User: How does a binder grip a site that combines acidic side chains with a small nonpolar patch? My target is a Rieske domain-containing protein, and my starting design is a 92-residue minibinder.

Target: MARFVTVAKADSIQPGQMIKVEIDNLPVAVANVGGAFHAFDDTCTHEDCSLAEGELARTVVTCPCHFAEFDIRTGAVLAPPATVPLKVYPVRVQGNDLQVEF

Starting design: RREAFERLASLSPAESARFVERFLQSEEPAVRRAAARLRGPDDDPERVHRRLRIVARFGAGDKRLSPAARRALEGDEDMRHFMEAARRELAQ

Folding the sequences together gives this model.
Amino acid sequence: MARFVTVAKADSIQPGQMIKVEIDNLPVAVANVGGAFHAFDDTCTHEDCSLAEGELARTVVTCPCHFAEFDIRTGAVLAPPATVPLKVYPVRVQGNDLQVEF
Amino acid sequence: RREAFERLASLSPAESARFVERFLQSEEPAVRRAAARLRGPDDDPERVHRRLRIVARFGAGDKRLSPAARRALEGDEDMRHFMEAARRELAQ
Repeated sequence: MARFVTVAKADSIQPGQMIKVEIDNLPVAVANVGGAFHAFDDTCTHEDCSLAEGELARTVVTCPCHFAEFDIRTGAVLAPPATVPLKVYPVRVQGNDLQVEF
Repeated sequence: RREAFERLASLSPAESARFVERFLQSEEPAVRRAAARLRGPDDDPERVHRRLRIVARFGAGDKRLSPAARRALEGDEDMRHFMEAARRELAQ
């Protein structure tokens, strides 16, 4: 059953930044896009690379290994070599607690 | 060497696209192939910019890059030749 998990203080992630967290031993990336937060699987669907360590530009994340691109709002693949979408997760902020529904 | 890659990271999307385009005509096949990969099939300056920033971070020794990302970039012989060519261009 899905639940909201507190993963960070909302003010610890500045606009344009992303961090990697773990929920149930799975890596999840969290990005701040202009004050709106997005959570998605941190592992690129092409190879075992961390997306949080890549580049974030608006809602587009670029994997640092082979430059696969994803829309972090929907998980849609925007550029090869990835062919499988990312799973994305609902996010909310309660007080200063950033929470991911996982 | 680090300074050259930091300058690379500061380029705008339009500047990034123009920078990469110069290497599409390199006499070195490896450099041409790497430039083509950075440009991509759609020649989108924003996409070129994002790719070039990752390469610039690697060239500048950004410690935030994971071991997997470093292995992928180090193992890309064409990209290594591109990085050396880019470094020389920026050092002038």

Advisor: It needs partners for both. Here binder R47 and R50 pair with target E69, and binder R53 and R57 with target E55, while binder I54 lies against target E55, T62, P64 and F67. All structures and changes in binding here are predicted, not measured.

User: Is A72S/L73V a gain or a loss for binding?

Advisor: Seemingly a wash in the predictions, so neither edit is kept. In binder helix 5, S72 retains alanine's contact with target C65 and adds hydrogen bonds to its backbone and to target H66. Binder R37 also bonds to that backbone, while V73, like leucine, only grazes the target. The new bonds may merely repay the cost of displacing water.

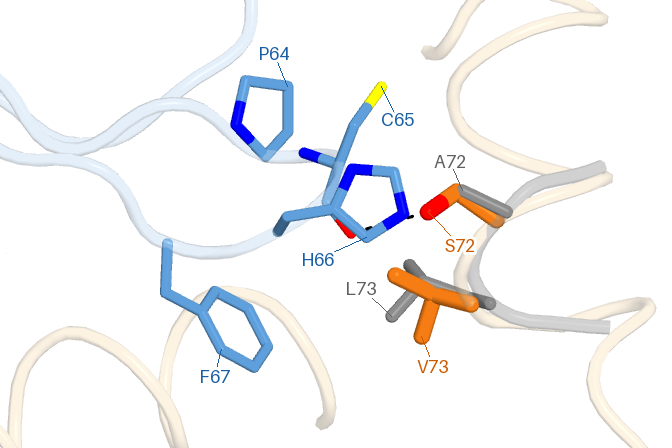
A72S/L73V near target P64, C65, H66 and F67, with old side chains gray, new ones orange and target residues blue. Throughout, dashed lines are the polar contacts of just the one model drawn; the text follows the consensus of the predictions, so the two can differ.

User: Is L65I/A68R an improvement or a regression?

Advisor: A predicted improvement, and both edits carry forward. Binder A68 hardly reaches the target, whereas R68 forms salt bridges with target loop residues E47 and D48 and rests against C49. Binder loop position 65 stays peripheral, and binder R50 loses its hydrogen bond to target T62. The new charge pairing plausibly drives the gain, though this step does not separate the edits.

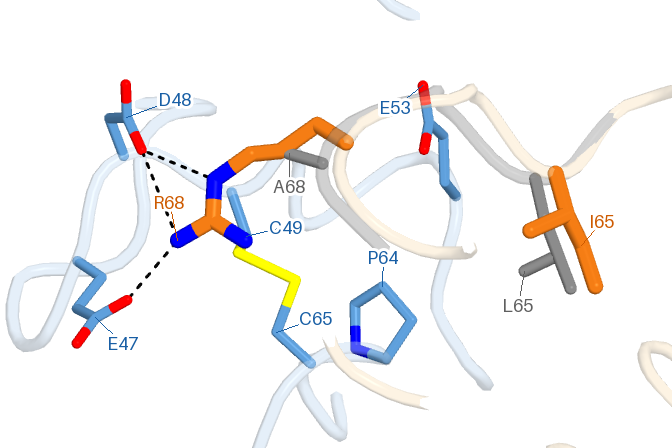
L65I/A68R beside target E47, D48, C49 and E53.

User: What would you expect from F23G?

Advisor: Expect stronger binding, probably, making this the best design so far. Neither residue at this position in binder helix 2 keeps contact with the target, so the contacts do not explain the gain.

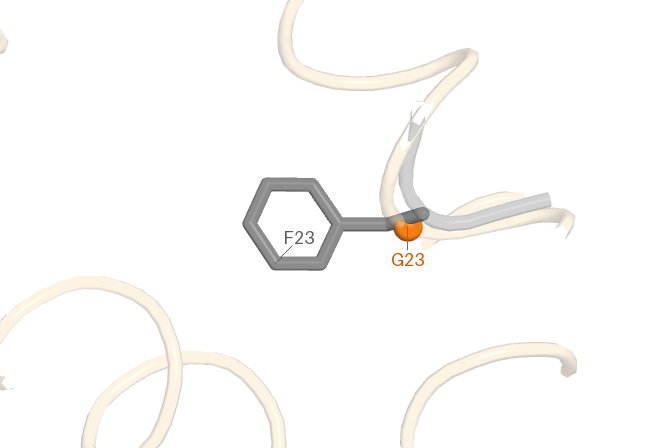
F23G, with no target residue close enough to draw.

User: Could L38Q/S66K cost the binder some grip?

Advisor: Yes, the predicted grip loosens greatly, and no reliable bound arrangement emerges. Beforehand, binder L38 in helix 3 lies against target F67, and binder loop residue S66 hydrogen-bonds to target E53 through backbone and side chain. Glutamine may suit the ring poorly, or lysine may miss serine's short-range bond despite its favorable charge.

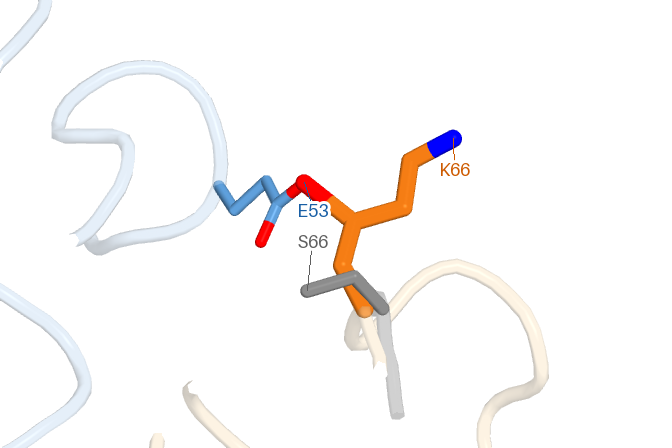
S66K beside target E53.

User: Is R47Q/I54V harmful or helpful?

Advisor: Very harmful, according to the predictions. In binder helix 4, R47 has a salt bridge to target E69 and a hydrogen bond to the backbone of target L78, while neutral Q47 only hydrogen-bonds to E69. The smaller V54 no longer reaches target E55, and binder R57 loses its salt bridge there. Either edit could be responsible.

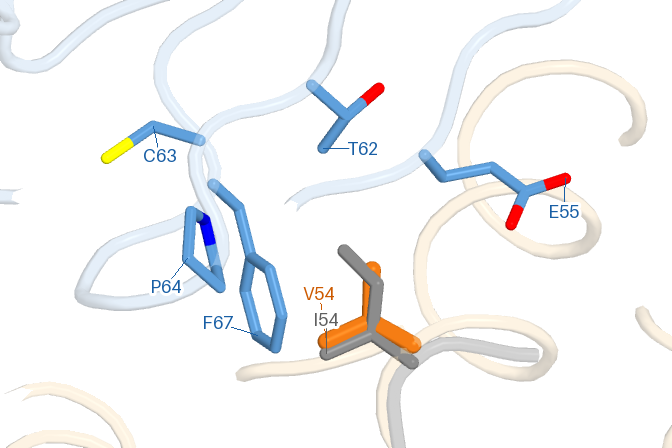
I54V among target E55, T62, P64 and F67.

User: Identify the impact of F58Y/I65T on binding strength.

Advisor: Predicted strength drops sharply, and the binder's placement becomes uncertain. Binder F58 in helix 4 has no lasting target contact, and I65 only brushes target E53, so lost contacts explain little. Adding hydroxyl groups at these nonpolar positions might disturb the binder's own packing.

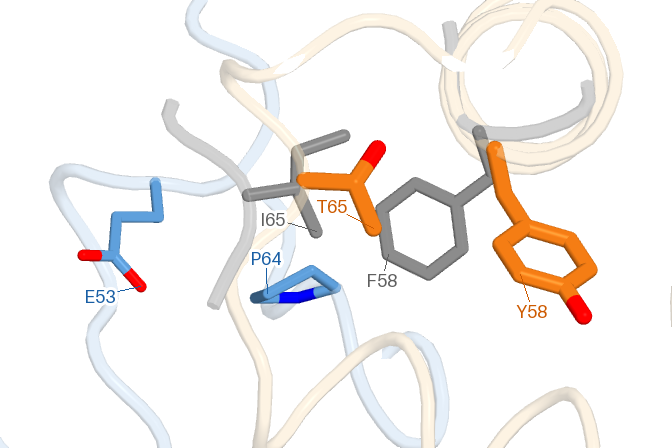
F58Y/I65T near target E53 and P64.

User: In your view, is R50I/A69V a gain or a loss?

Advisor: Seemingly a loss, as modelled. Binder R50 touches target A57 and V60 and pairs with E69, while I50 touches target E55 and A57 without a salt bridge. Binder V69 adds target E53 and C65 to alanine's contact with P64. Elsewhere, binder P41 meets target A79 and binder R51 takes up target E69. These additions apparently cannot offset losing the arginine or enlarging the alanine.

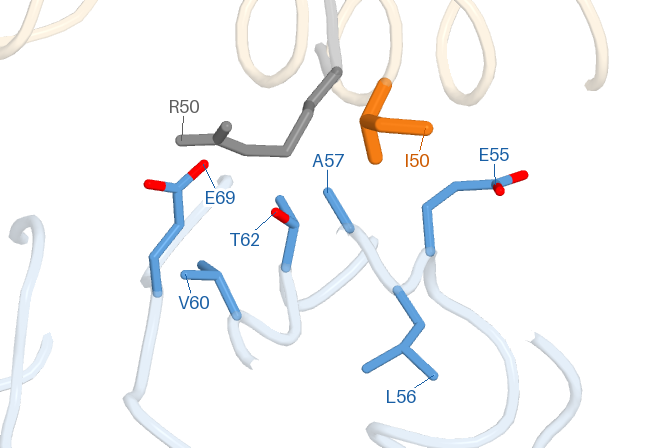
R50I beside target E55, A57, V60 and E69.

User: Does R53K/A72Y improve on the best design so far, or regress?

Advisor: It is a large predicted regression, with no dependable model of the complex. Binder R53 starts out paired with target E55, and binder A72 sits against target C65. Lysine keeps the charge but changes the bonding geometry, and tyrosine may overfill a spot that tolerates serine. Neither edit can be singled out.

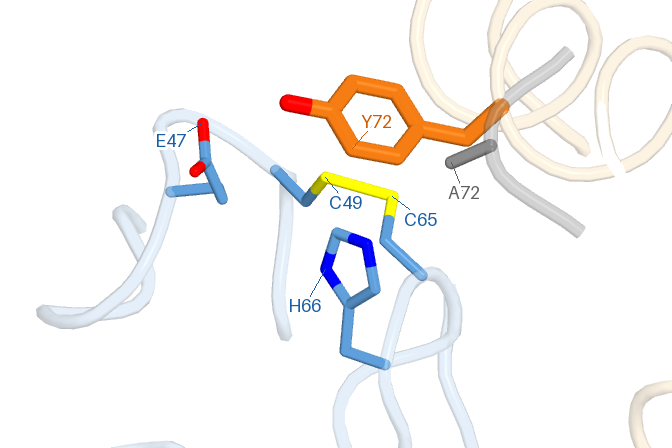
A72Y near target E47, C49, C65 and H66.

User: What should I expect if R68T is applied?

Advisor: Expect weaker binding, likely. In the current model, binder R68 pairs with target D48 and leans on C49, whereas short, neutral threonine only skims target D48, C49 and C65. This lone edit supports the idea that arginine's reach and charge suit the acidic loop.

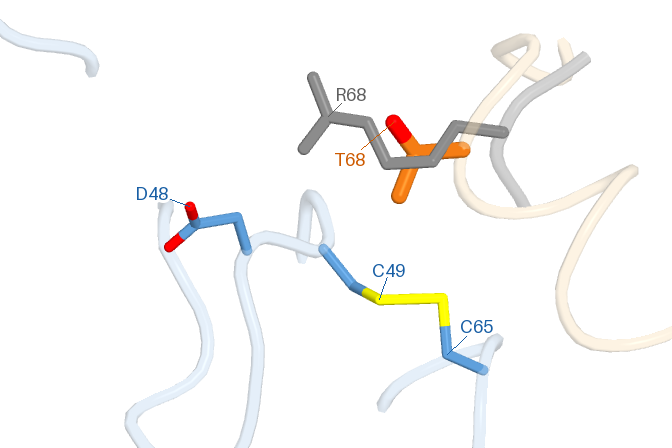
R68T beside target D48, C49 and C65.

User: Could R68A/A69S loosen the binder's hold?

Advisor: Yes, the computed hold is far weaker. Alanine gives up binder R68's contacts with target D48 and C49. Binder S69 hydrogen-bonds to target E53 in place of alanine's contact with P64, and binder L73 loses a contact it has by now with target F67. The drop exceeds that for R68T, hinting that the nonpolar contacts matter too.

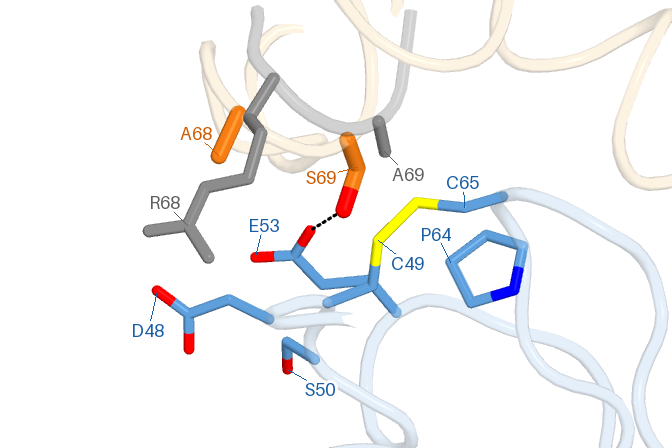
R68A/A69S near target D48, C49, E53 and P64.

User: Does F58V help or harm?

Advisor: It apparently helps predicted binding, and joins L65I, A68R and F23G in the best design so far. Neither phenylalanine nor valine here steadily touches the target, leaving the gain unexplained by contacts. A smaller nonpolar side chain might let binder helix 4 settle better.

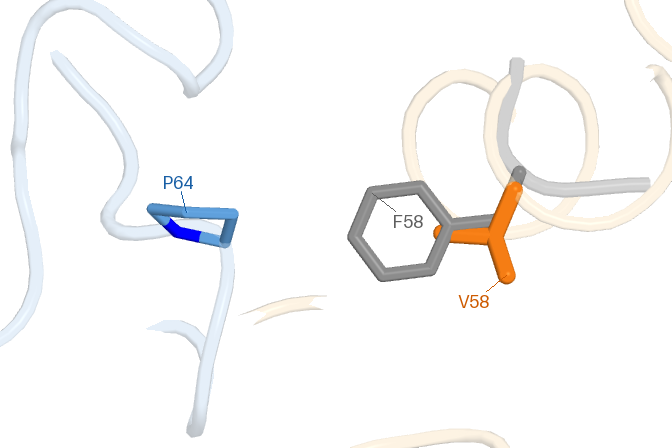
F58V with target P64 nearby.

User: What impact does R68F/A69P have on binding strength?

Advisor: Computed strength decreases greatly. Binder F68 touches target E47, D48, C49 and C65, as arginine does, but cannot form its salt bridges to the acids. Binder P69 keeps target P64 and adds C65, yet proline may strain helix 5. Either could hurt, and covering the same surface seems insufficient.

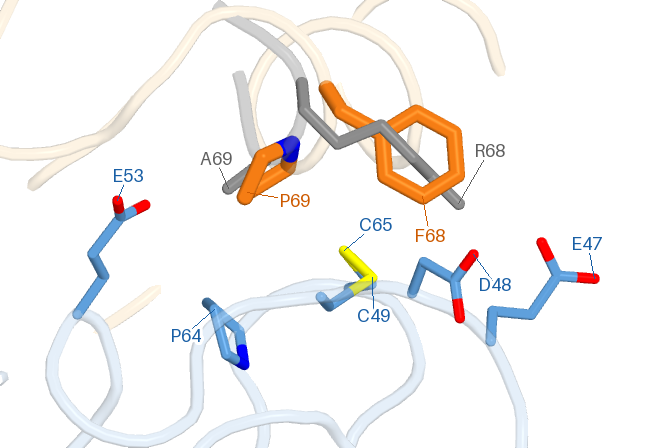
R68F/A69P against target E47, D48, C49, P64 and C65.

User: Would you call D76S/E77P a gain or a loss?

Advisor: Seemingly neither in the predictions, so it is not kept. Binder position 76 lies in a loop and 77 in helix 6, with no sustained target contact before or after. Removing these negative charges brings no evident benefit, even against an acidic site.

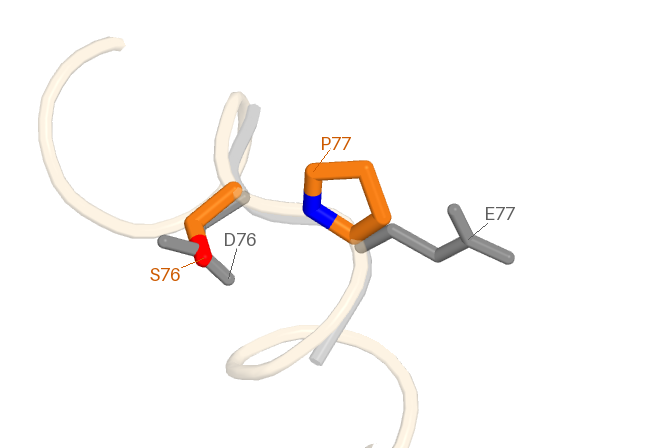
D76S/E77P, with no target residue within drawing range.

User: Is E77P/H81A an improvement or a regression?

Advisor: Neither; it is predicted to perform on par, and the design stays unchanged. Both positions in binder helix 6 remain off the interface, which probably explains their tolerance.

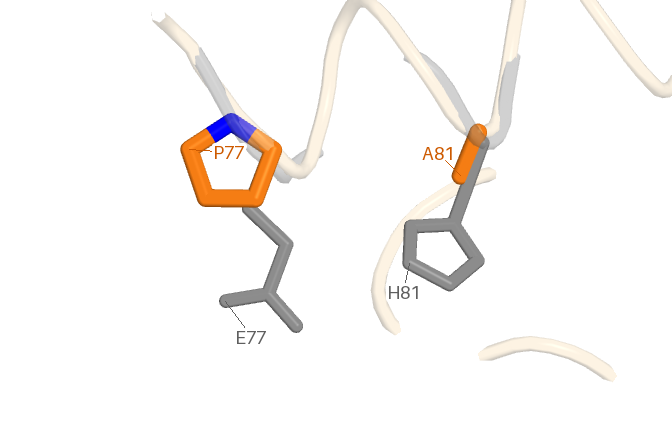
E77P/H81A, with no target residue near enough to show.

User: What would you expect with R50G/I54F?

Advisor: Expect much weaker binding, with no trustworthy placement on the target. Glycine removes the binder side chain that meets target A57, V60 and E69, and may destabilize helix 4. Phenylalanine may be too bulky for binder I54's seat by target P64 and F67. Their shares of the loss are unknown.

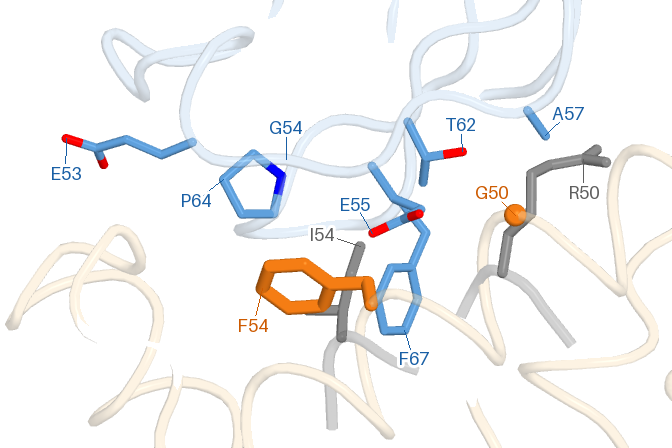
R50G/I54F near target E55, A57, T62, P64 and F67.

User: Could E77P alone cost any grip?

Advisor: No, the modelled grip stays about as before, and the edit is not adopted. Neither residue engages the target, and proline is probably tolerated because it sits at the start of binder helix 6.

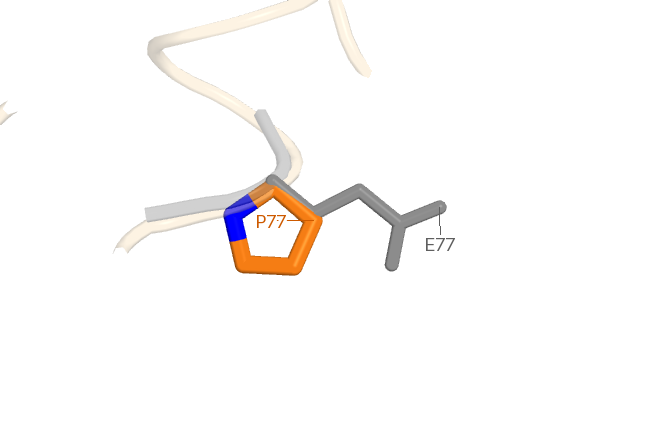
E77P, with no target residue close enough to appear.

User: Is L52A harmful or helpful?

Advisor: Neither, by prediction, so L52 stays. Although it belongs to binder helix 4, which carries much of the interface, neither leucine nor alanine here maintains a target contact. Trimming it seems to remove nothing the target needs.

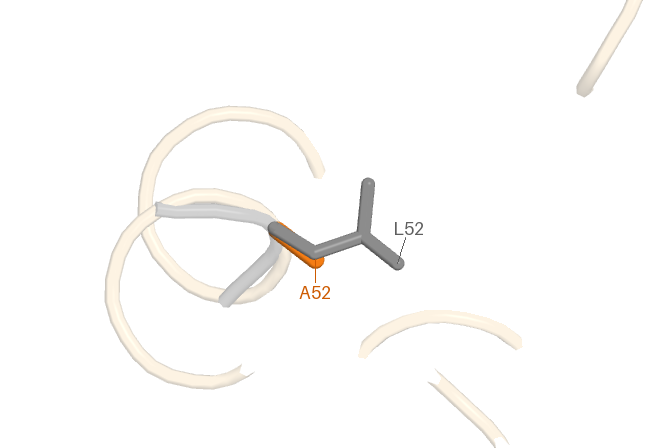
L52A, with no target residue in drawing range.

User: Identify the impact of R57Y on binding.

Advisor: Predicted binding strength falls steeply. Binder R57 in helix 4 forms a salt bridge with target E55 and hydrogen-bonds to the backbone of target E53 and G54. Tyrosine offers only a hydrogen bond to E55, and binder R50's new contact with that residue does not compensate. Arginine's broad, charged tip seems suited to engaging acid and backbone together.

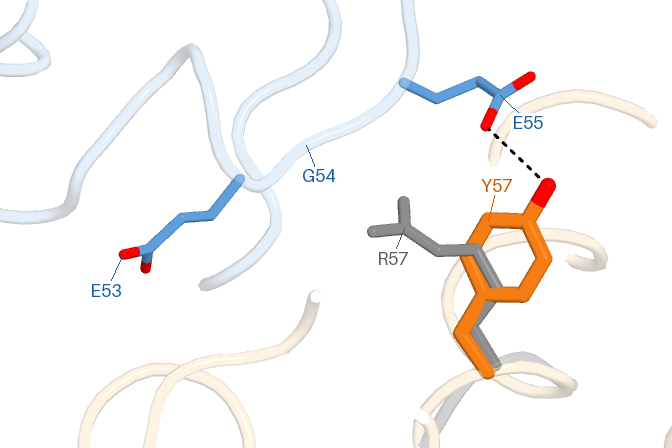
R57Y beside target E53, G54 and E55.

User: Is I54V by itself a gain or a loss?

Advisor: Seemingly a large loss in predicted binding. Valine keeps target P64 and F67 but loses isoleucine's contacts with E55 and T62, while binder R47 gains target A79. Isoleucine's extra carbon appears important for filling this space, and this edit alone could account for the R47Q/I54V result.

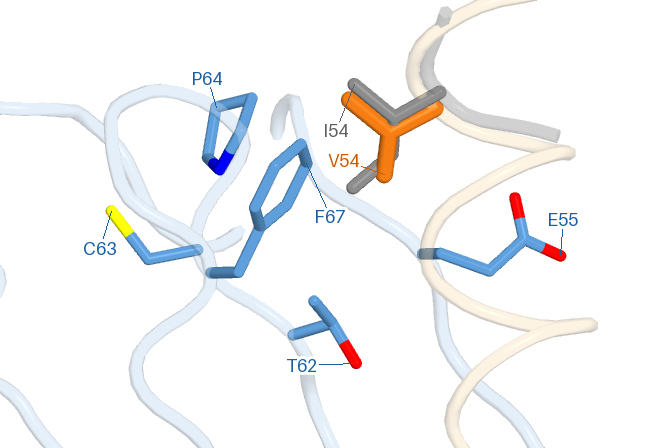
I54V against target E55, T62, P64 and F67.

User: Which design comes out best overall?

Advisor: The one carrying F23G/F58V/L65I/A68R. It is predicted to bind far better than the start, and its interface is modelled with confidence.

Final design: RREAFERLASLSPAESARFVERGLQSEEPAVRRAAARLRGPDDDPERVHRRLRIVARVGAGDKRISPRARRALEGDEDMRHFMEAARRELAQ

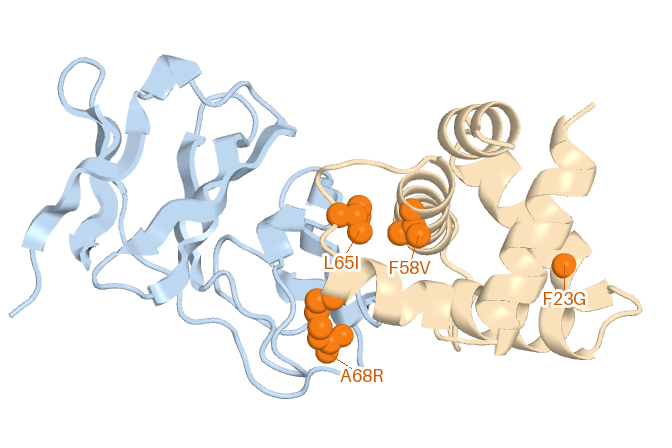
The final complex, with the target pale blue, the binder pale orange and side chains that differ from the start as orange spheres.

User: What does this target want from a binder?

Advisor: The predictions favor arginines reaching its acids around a closely fitted nonpolar center. Single edits give the clearest support to binder I54 against target E55, T62, P64 and F67, binder R57 at target E55 and the neighboring backbone, and binder R68 at target E47 and D48.

Paired edits suggest, less firmly, keeping binder R47 and R50 for target E69, R53 for target E55, S66 for target E53 and L38 for target F67. They also favor small binder residues at 69 and 72, facing target P64 and C65. Binder R51 and L73 complete the modelled cover over target F67, while binder G23 and V58 are favored for reasons the contacts do not reveal.

The predictions argue against shortening binder I54, replacing the acid-facing arginines with neutral residues and, more tentatively, putting bulky rings at binder positions 54 or 72.